Editing an antibody Fv against a DUF3168 protein

The target was a DUF3168 domain-containing protein from the Terrabacteria group, possibly a single domain of it. Its site combined helical surfaces with adjoining loops. All structures and binding effects described here were computed, not measured.

Target sequence: MILDDIKSFIVQNALADESVIKYDYDSAKGEDLLLLTLCDNIPCDLAMRSRVRITVKFSDLKLTRDTCFALYNLLFPEDNFQKAIVVNGKTMHIKLNQGPYFADKDPSKRHGYVLDITVTYNR

Starting Fv: VH: EVHLQQSGPELVKPGASVKMSCKTSGYTFELYSMHWMKQSHGKSLEWIGGIFPYNDQITYNQKFKVRATLTVGRSSSTAYMDLRSLTSEDSAVYYCVRARGLDIGIFDVWGAGTTVTVSS VL: DIVLTQSPGSLTVSLGQRATISCRASESLYSGFFNDLHWYQQKPGQSPKLLIYRASTLAFGIPARFNGSGSGTDFALTINPVEADDVATYFCQQGSKSPATFGGGTKLEIK

Folding the sequences together gives this model.
């Protein structure tokens, strides 16, 4: 499952502990959250193309912003948006859709930063 | 709850080897690197090395590379350190420590330690 | 190897006062958008416990009277107010370059 590989990348780059990384659903309990949402999943011959929204909602605004931007810079290193990343021996080609951007519509009043990507990988 | 259970104390003679274990529970073993630290009595901590259980990738402190061997048993969620050719200077408490990150990380969960005493 | 120099080596304070421990790195610890300097508490007879990571972020369950500050090469741990439970040795550790290295420790005692 592609979300497991993205989670591994985040933990292996020391951006968050697995306990704050959740899939698809925001519990809205006010606790620190890094949410991975599978927005679209399209088979393309021998590959999958998955649209993943990454939402960081930590209680500390600076940490929220810094975490999202650190992830962005790791995924899209300077001047090379086509460079693949390798996680646990799996090659993933990452394309930026949108972000990082501030999202301020959370009823719990936590600050959120969003990074929206497309991941292409072998089935 | 994350827990690291270390093997019991070792009393050995100079020149011997010891193999310590660190059995883990409460988290995804392959997702975090496991590290080993040495603390001599009344002194600071020295990093020995770390191993990533997913692929057995190891980074050693050069000081220990010749005498230390790090391994993991994935099915048992257990990390091991084999330390060879012991001298009195190796008498210390040895900790296993979980880290976030591959090479060096944030050492967020510590075992209780294994005391090794090397006596002539 | 990156050398971490802690000061003071020991510190005696009264209950309710502020304690400040410094850690200086031989080179900048700013990498990957973070300062990779972490603080640990080791009570007598116990293993170390993570207090603060990346210079200023409190670890889970750590009370707000612990505060980390600094950047680059100069970092501080502040405990305010000091409580009896804070009697321990405190270590800084860098995660910026292999090998990981620790400061020499600061022993905190209560008058």
């Amino acid at each position: 499952m592609i979300l497991d590989d993205i989670k591994s990348f985040i933990v292996q780059n020391a951006l968050a502990d697995e306990s704050v990384i959740k899939y698809d659903y925001d519990s809205a309990k006010g606790e620190d959250l890094l949410l991975l949402t599978l927005c679209d999943n399209i088979p393309c011959d021998l590959a999958m193309r998955s649209r993943v929204r990454i939402t960081v909602k930590f209680s500390d605004l600076k940490l929220t912003r810094d975490t999202c931007f650190a992830l962005y810079n790791l995924l899209f290193p300077e001047d090379n948006f086509q460079k693949a990343i390798v996680v646990n021996g799996k090659t993933m080609h990452i394309k930026l859709n949108q972000g990082p951007y501030f999202a301020d519509k959370d009823p719990s009043k936590r600050h959120g930063y969003v990074l929206d990507i497309t991941v292409t990988y072998n089935r | 709850e994350v827990h690291l259970q270390q093997s019991g104390p070792e009393l050995v003679k100079p020149g011997a080897s010891v193999k310590m274990s660190c059995k883990t529970s409460g988290y995804t073993f392959e997702l975090y690197s496991m590290h080993w630290m040495k603390q001599s009595h009344g002194k600071s901590l020295e990093w020995i090395g770390g191993i990533f259980p997913y692929n057995d990738q190891i980074t050693y402190n050069q000081k220990f590379k010749v005498r230390a061997t790090l391994t993991v048993g994935r099915s048992s969620s257990t990390a091991y350190m084999d330390l060879r050719s012991l001298t009195s200077e190796d008498s210390a408490v040895y900790y296993c420590v979980r880290a976030r990150g591959l090479d060096i990380g944030i050492f967020d969960v510590w075992g209780a330690g294994t005391t090794v005493t090397v006596s002539s | 190897d990156i050398v971490l120099t802690q000061s003071p080596g020991s510190l005696t304070v009264s209950l309710g006062q502020r304690a400040t421990i410094s850690c200086r790195a031989s080179e900048s610890l700013y990498s990957g958008f973070f300062n990779d300097l972490h603080w640990y508490q080791q009570k007598p007879g116990q293993s170390p416990k993570l207090l603060i990571y990346r210079a200023s972020t409190l670890a889970f369950g750590i009370p707000a009277r612990f505060n980390g500050s600094g950047s680059g090469t100069d970092f501080a741990l502040t405990i305010n107010p000091v409580e009896a439970d804070d009697v321990a040795t405190y270590f800084c550790q860098q995660g910026s370059k292999s090998p990981a290295t620790f400061g020499g420790g600061t022993k905190l005692e209560i008058k």

Numbering runs sequentially along each chain, without an antibody scheme. In the starting model, VH gripped the target from S8 to E18 and also reached N88, while VL covered A14, L15 and the helix bearing D66 and A70. This design served as the current lead until a mutant bettered it.

1. The first mutant changed VH Y to D at position 54 and G to V at position 101. Y54 had rested against target N88 and hydrogen-bonded to its backbone, while G101 grazed V11, Q12 and A14. The pair was predicted to be damaging. No reliable pose emerged; a shorter side chain may have missed N88, or valine may have crowded CDR-H3.

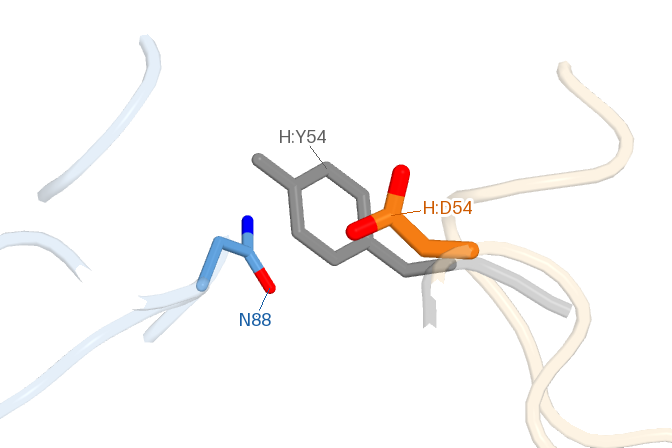
VH Y to D at position 54, overlaid on the earlier pose near target N88, with the old side chain gray, the new orange and the target blue. Dashes in these pictures mark polar contacts in a single prediction; the discussion ignores those that don't recur across predictions.

2. VH T to S at position 28 accompanied R to N at position 98. T28 had hydrogen-bonded to target E18, and R98 formed a salt bridge with D17. Prediction marked this mutant as damaging. Its placement was uncertain, but neutral asparagine could not have preserved the charge pairing.

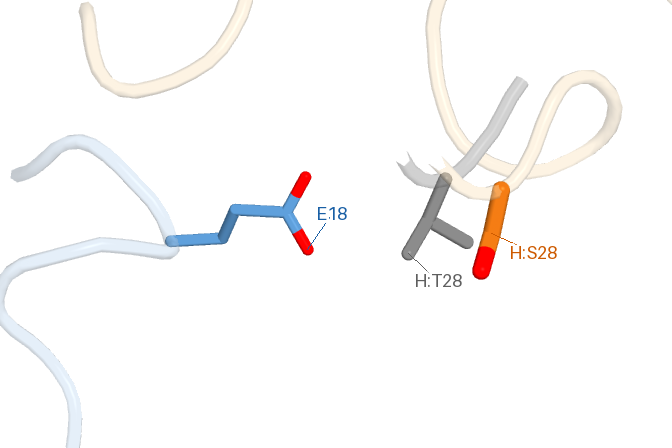
VH T to S at position 28, overlaid on the earlier pose beside target E18.

3. VH received L to Y at position 31, R to L at position 100 and L to Y at position 102. L31 had touched target S8, V11 and E18; R100 lay against A14 and D17; L102 met Q12, including through a backbone hydrogen bond. The combination was predicted to be advantageous and became the current lead. Y31 contacted K7, S8 and E18, L100 covered V11, A14 and A16, and Y102 kept the backbone bond. Leucine plausibly suited that nonpolar patch, although no edit was isolated.

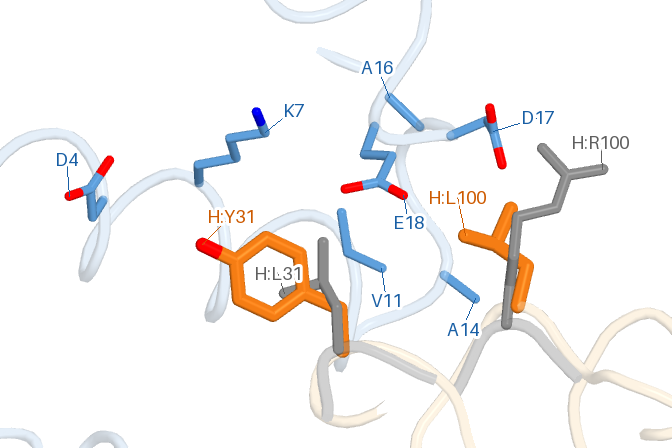
VH L to Y at position 31 and R to L at position 100, with target K7, V11, A14, A16 and E18.

4. VH Y to P at position 27 was paired with G to D at position 101. Y27 had only brushed target E18, whereas G101 now shared a backbone hydrogen bond with V11. The predicted effect was severely damaging, and no dependable pose remained. Proline may have distorted CDR-H1, or position 101 may have lacked room for a side chain.

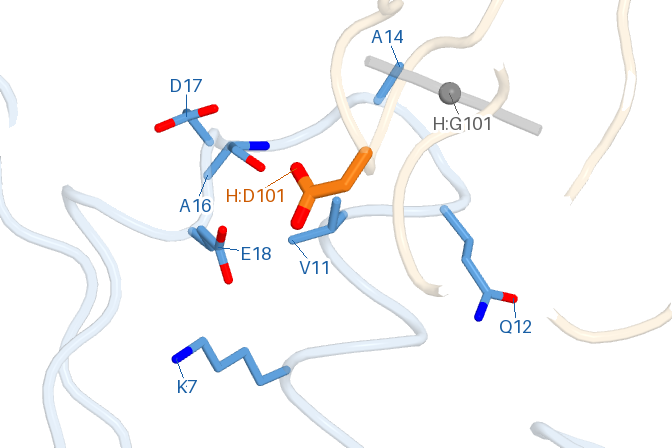
VH G to D at position 101, overlaid on the earlier pose near target V11, Q12 and A14.

5. In VL, the edits were F to R at position 33 and Y to H at framework position 53. F33 had lain across target D66, F69, A70 and N73, while Y53 skimmed L63. Together they were predicted to be highly damaging. The Fv could not be placed reliably, perhaps because arginine matched the nonpolar F69 and A70 poorly.

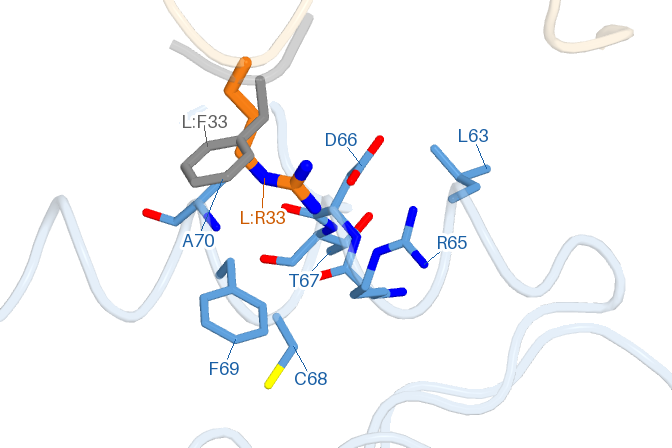
VL F to R at position 33, overlaid on the earlier pose near target D66, F69 and A70.

6. This mutant carried VH Y to F at position 32 and Y to L at position 102. Y32 had contacted target V11 and hydrogen-bonded to D17 and the E18 backbone; Y102 bonded to Q12 backbone to backbone. A strongly damaging effect was predicted, with the pose unresolved. Since leucine had made that same Q12 bond earlier, losing the Y32 hydroxyl seemed the likelier cause.

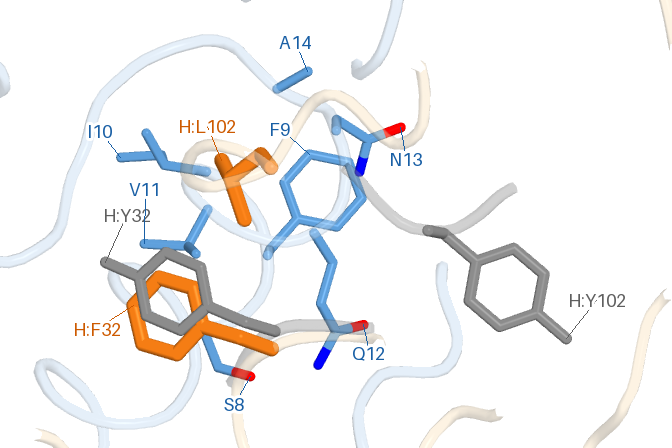
VH Y to F at position 32 and Y to L at position 102, overlaid on the earlier pose near target V11 and Q12.

7. VH T to N at position 28 joined F to Y at position 52 and Y to R at position 54. The old residues had engaged target E18, Q12 and N88, respectively. The set was predicted to be very damaging. Without a trustworthy pose, the loss could not be traced to any one contact.

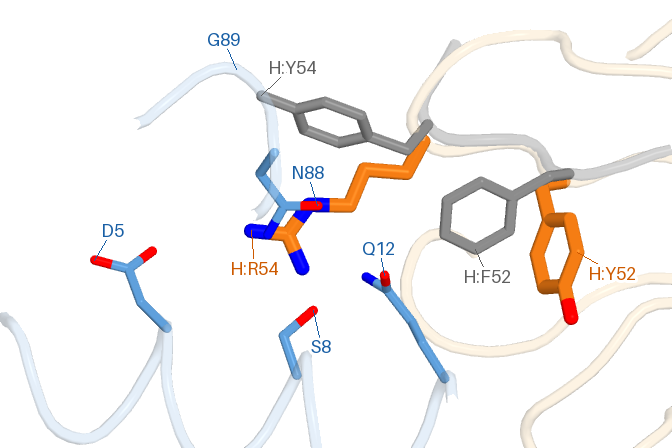
VH F to Y at position 52 and Y to R at position 54, overlaid on the earlier pose near target Q12 and N88.

8. VL took D to E at position 36 and T to V at position 57. D36 had no stable target contact, and T57 just reached L63. This pair was predicted to be advantageous, and the current lead adopted both. E36 still lacked a stable contact, but V57 settled against L63. Exchanging a hydroxyl for a methyl group probably suited the neighboring leucine.

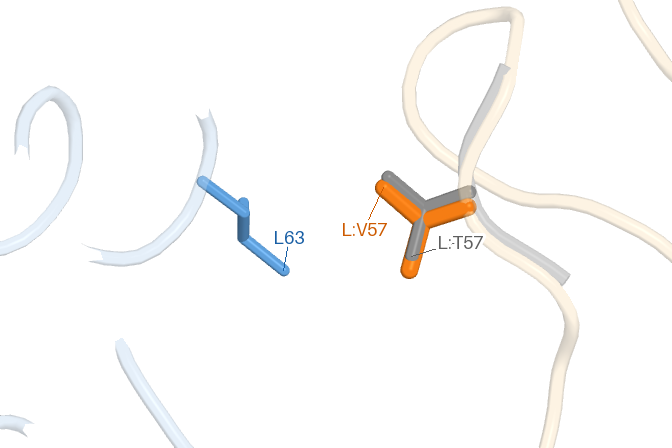
VL T to V at position 57, beside target L63.

9. Next came VH Y to D at position 31 and VL V to A at position 57. Y31 had leaned on target K7 and S8, and V57 on L63. The mutant was predicted to be severely damaging and gave no credible pose. Both edits removed packing surface, and aspartate may also have been repelled by nearby target D4 and E18.

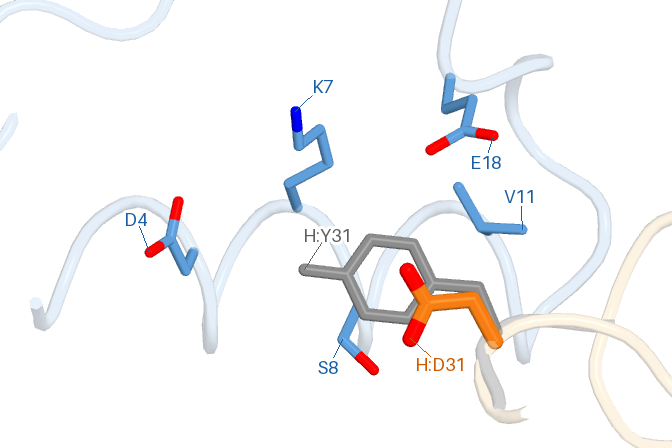
VH Y to D at position 31, overlaid on the earlier pose among target D4, K7, S8 and E18.

10. VH E to T at position 30 was combined with Q to D at position 57. E30 had grazed target Q12, while Q57 made no lasting contact. Prediction found the edits advantageous, so this mutant became the current lead. Neither new residue touched the target consistently, leaving the gain unexplained by contacts.

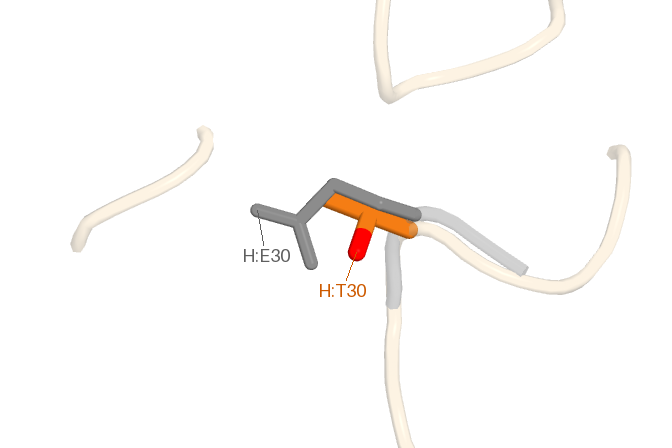
VH E to T at position 30, with no target residue close enough to be drawn.

11. VH Y to H at position 54 came with VL V to W at position 57. The old side chains had rested on target N88 and L63, respectively. The result was predicted to be highly damaging. Both contacts nevertheless survived, and VH Y31 gained one with E18. Tryptophan may have been too bulky, but the contacts did not explain the loss.

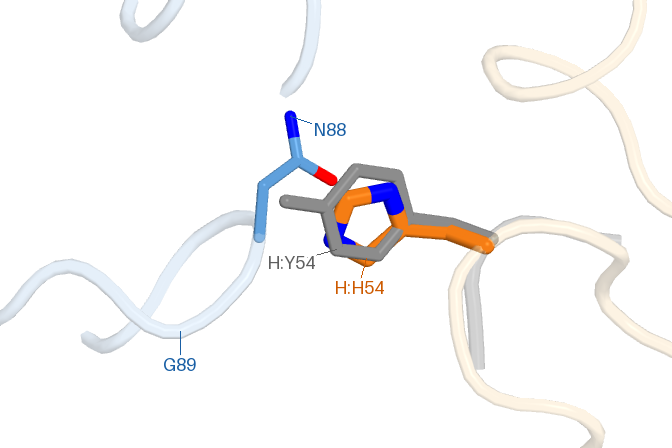
VH Y to H at position 54, near target N88 and G89.

12. The edits were VH Y to L at position 31 and Y to H at position 54, plus VL F to V at position 34. Y31 had touched target K7 and S8, Y54 touched N88, and F34 spanned L15, D66 and A70. Their joint effect was predicted to be strongly damaging. No pose was convincing, possibly because smaller side chains covered these surfaces less fully.

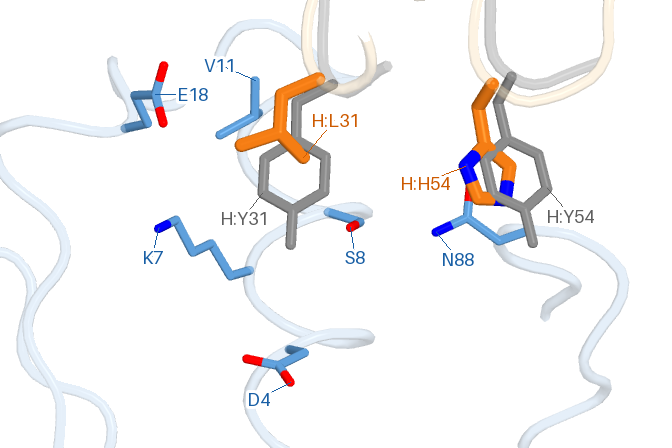
VH Y to L at position 31 and Y to H at position 54, with target K7, S8 and N88.

13. VH Y to F at position 31 was tried with VL G to D at position 32. Y31 had sat against target K7 and S8, while G32 had no regular partner. A very damaging outcome was predicted. F31 kept both contacts, and D32 lightly touched A70. The missing hydroxyl or a less flexible CDR-L1 could have mattered; the contacts did not decide.

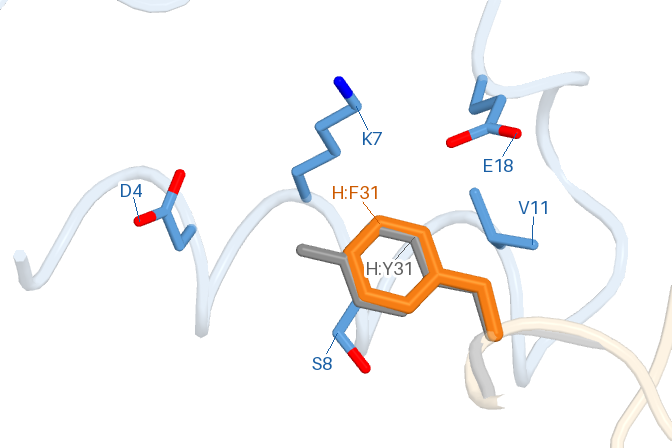
VH Y to F at position 31, near target K7, S8 and E18.

14. VH L to V at position 100 accompanied VL V to F at position 57. L100 had covered target V11, A14 and A16, and V57 had met L63. The pair was predicted to be severely damaging, leaving the pose uncertain. Both positions stayed hydrophobic, suggesting that size and shape mattered at one or both.

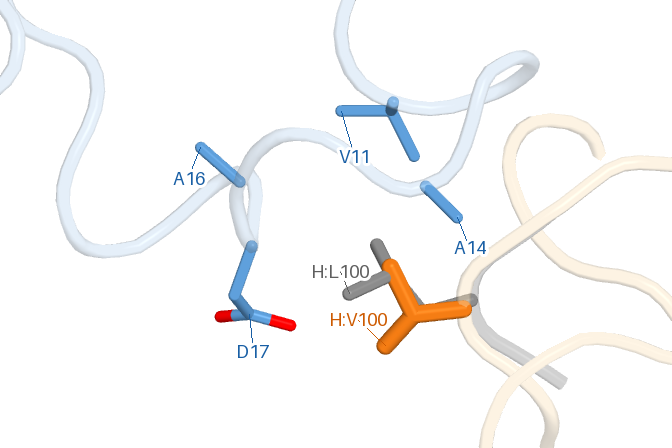
VH L to V at position 100, near target V11, A14 and A16.

15. VH received Y to F at position 31, Y to G at position 54 and L to F at position 100. The old residues had contacted target K7 and S8, N88, and the patch around A14, respectively. Prediction rated the mutant highly damaging, without a dependable pose. Glycine removed the ring facing N88, and phenylalanine may have overfilled leucine's place.

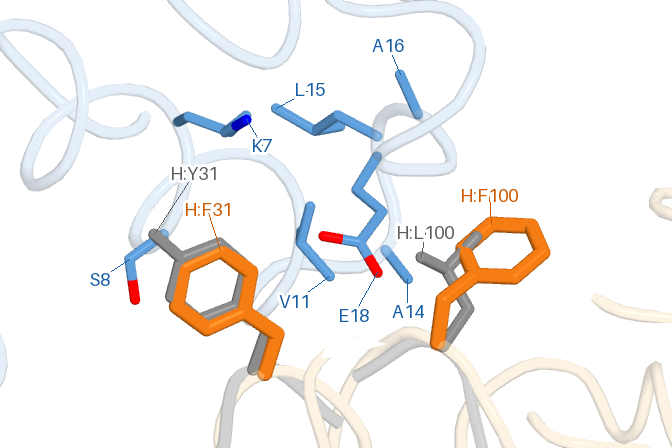
VH Y to F at position 31 and L to F at position 100, with target K7, S8, V11, A14 and A16.

16. VH G to S at position 101 joined VL F to Y at position 33 and R to K at position 54. G101 had bonded to the target V11 backbone, F33 covered D66, F69 and A70, and R54 hydrogen-bonded to the A14 backbone. The mutant was predicted to be strongly damaging, and the pose shifted. K54 kept its bond, but S101 merely brushed D66, and Y33 moved to target D17, V20 and D32, hydrogen-bonding to the last. VH also lost the T28 backbone bond to E18, the Y32 bond to D17 and the L100 contact with V11. Either added hydroxyl might have dislodged the original fit.

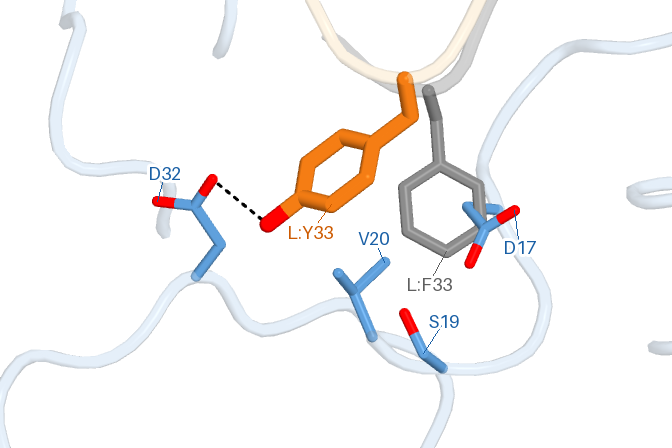
VL F to Y at position 33, with the old binder overlaid on the new pose near target D17, V20 and D32.

Mutant 10 was the best design, carrying the edits of mutants 3, 8 and 10. It was predicted to be far better than the start, with moderate confidence in its interface.

Final Fv: VH: EVHLQQSGPELVKPGASVKMSCKTSGYTFTYYSMHWMKQSHGKSLEWIGGIFPYNDDITYNQKFKVRATLTVGRSSSTAYMDLRSLTSEDSAVYYCVRALGYDIGIFDVWGAGTTVTVSS VL: DIVLTQSPGSLTVSLGQRATISCRASESLYSGFFNELHWYQQKPGQSPKLLIYRASVLAFGIPARFNGSGSGTDFALTINPVEADDVATYFCQQGSKSPATFGGGTKLEIK

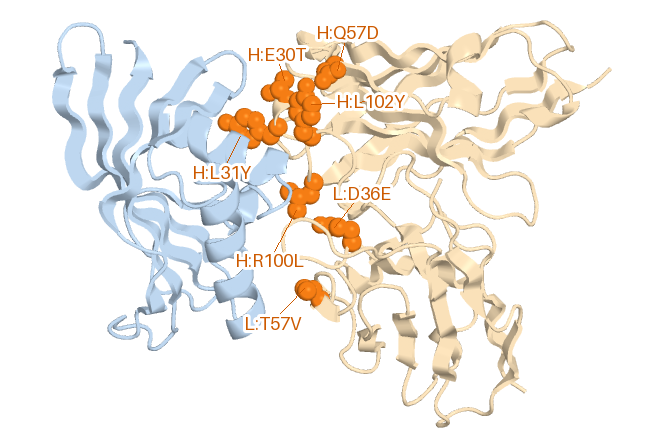
The final complex, with the target pale blue, the binder pale orange and side chains changed from the start as orange spheres.

Although the edits always came in groups, the predictions favored a consistent pattern. Target D17 and E18 called for a positive charge and hydrogen-bonding groups, supplied by VH R98, T28 and Y32. The V11, A14 and A16 patch suited leucine at VH position 100, followed by glycine and tyrosine bonding to the V11 and Q12 backbone. Aromatic VH Y31, F52 and Y54 covered K7 and S8, Q12, and N88, respectively. In VL, R54 bonded to the A14 backbone, F33 and F34 covered the surface around A70, and compact, nonpolar V57 suited L63. The predictions argued against adding a side chain at VH position 101, dropping the hydroxyls of VH Y31 or Y32, shrinking or charging the aromatic contacts, and resizing VH L100 or VL V57.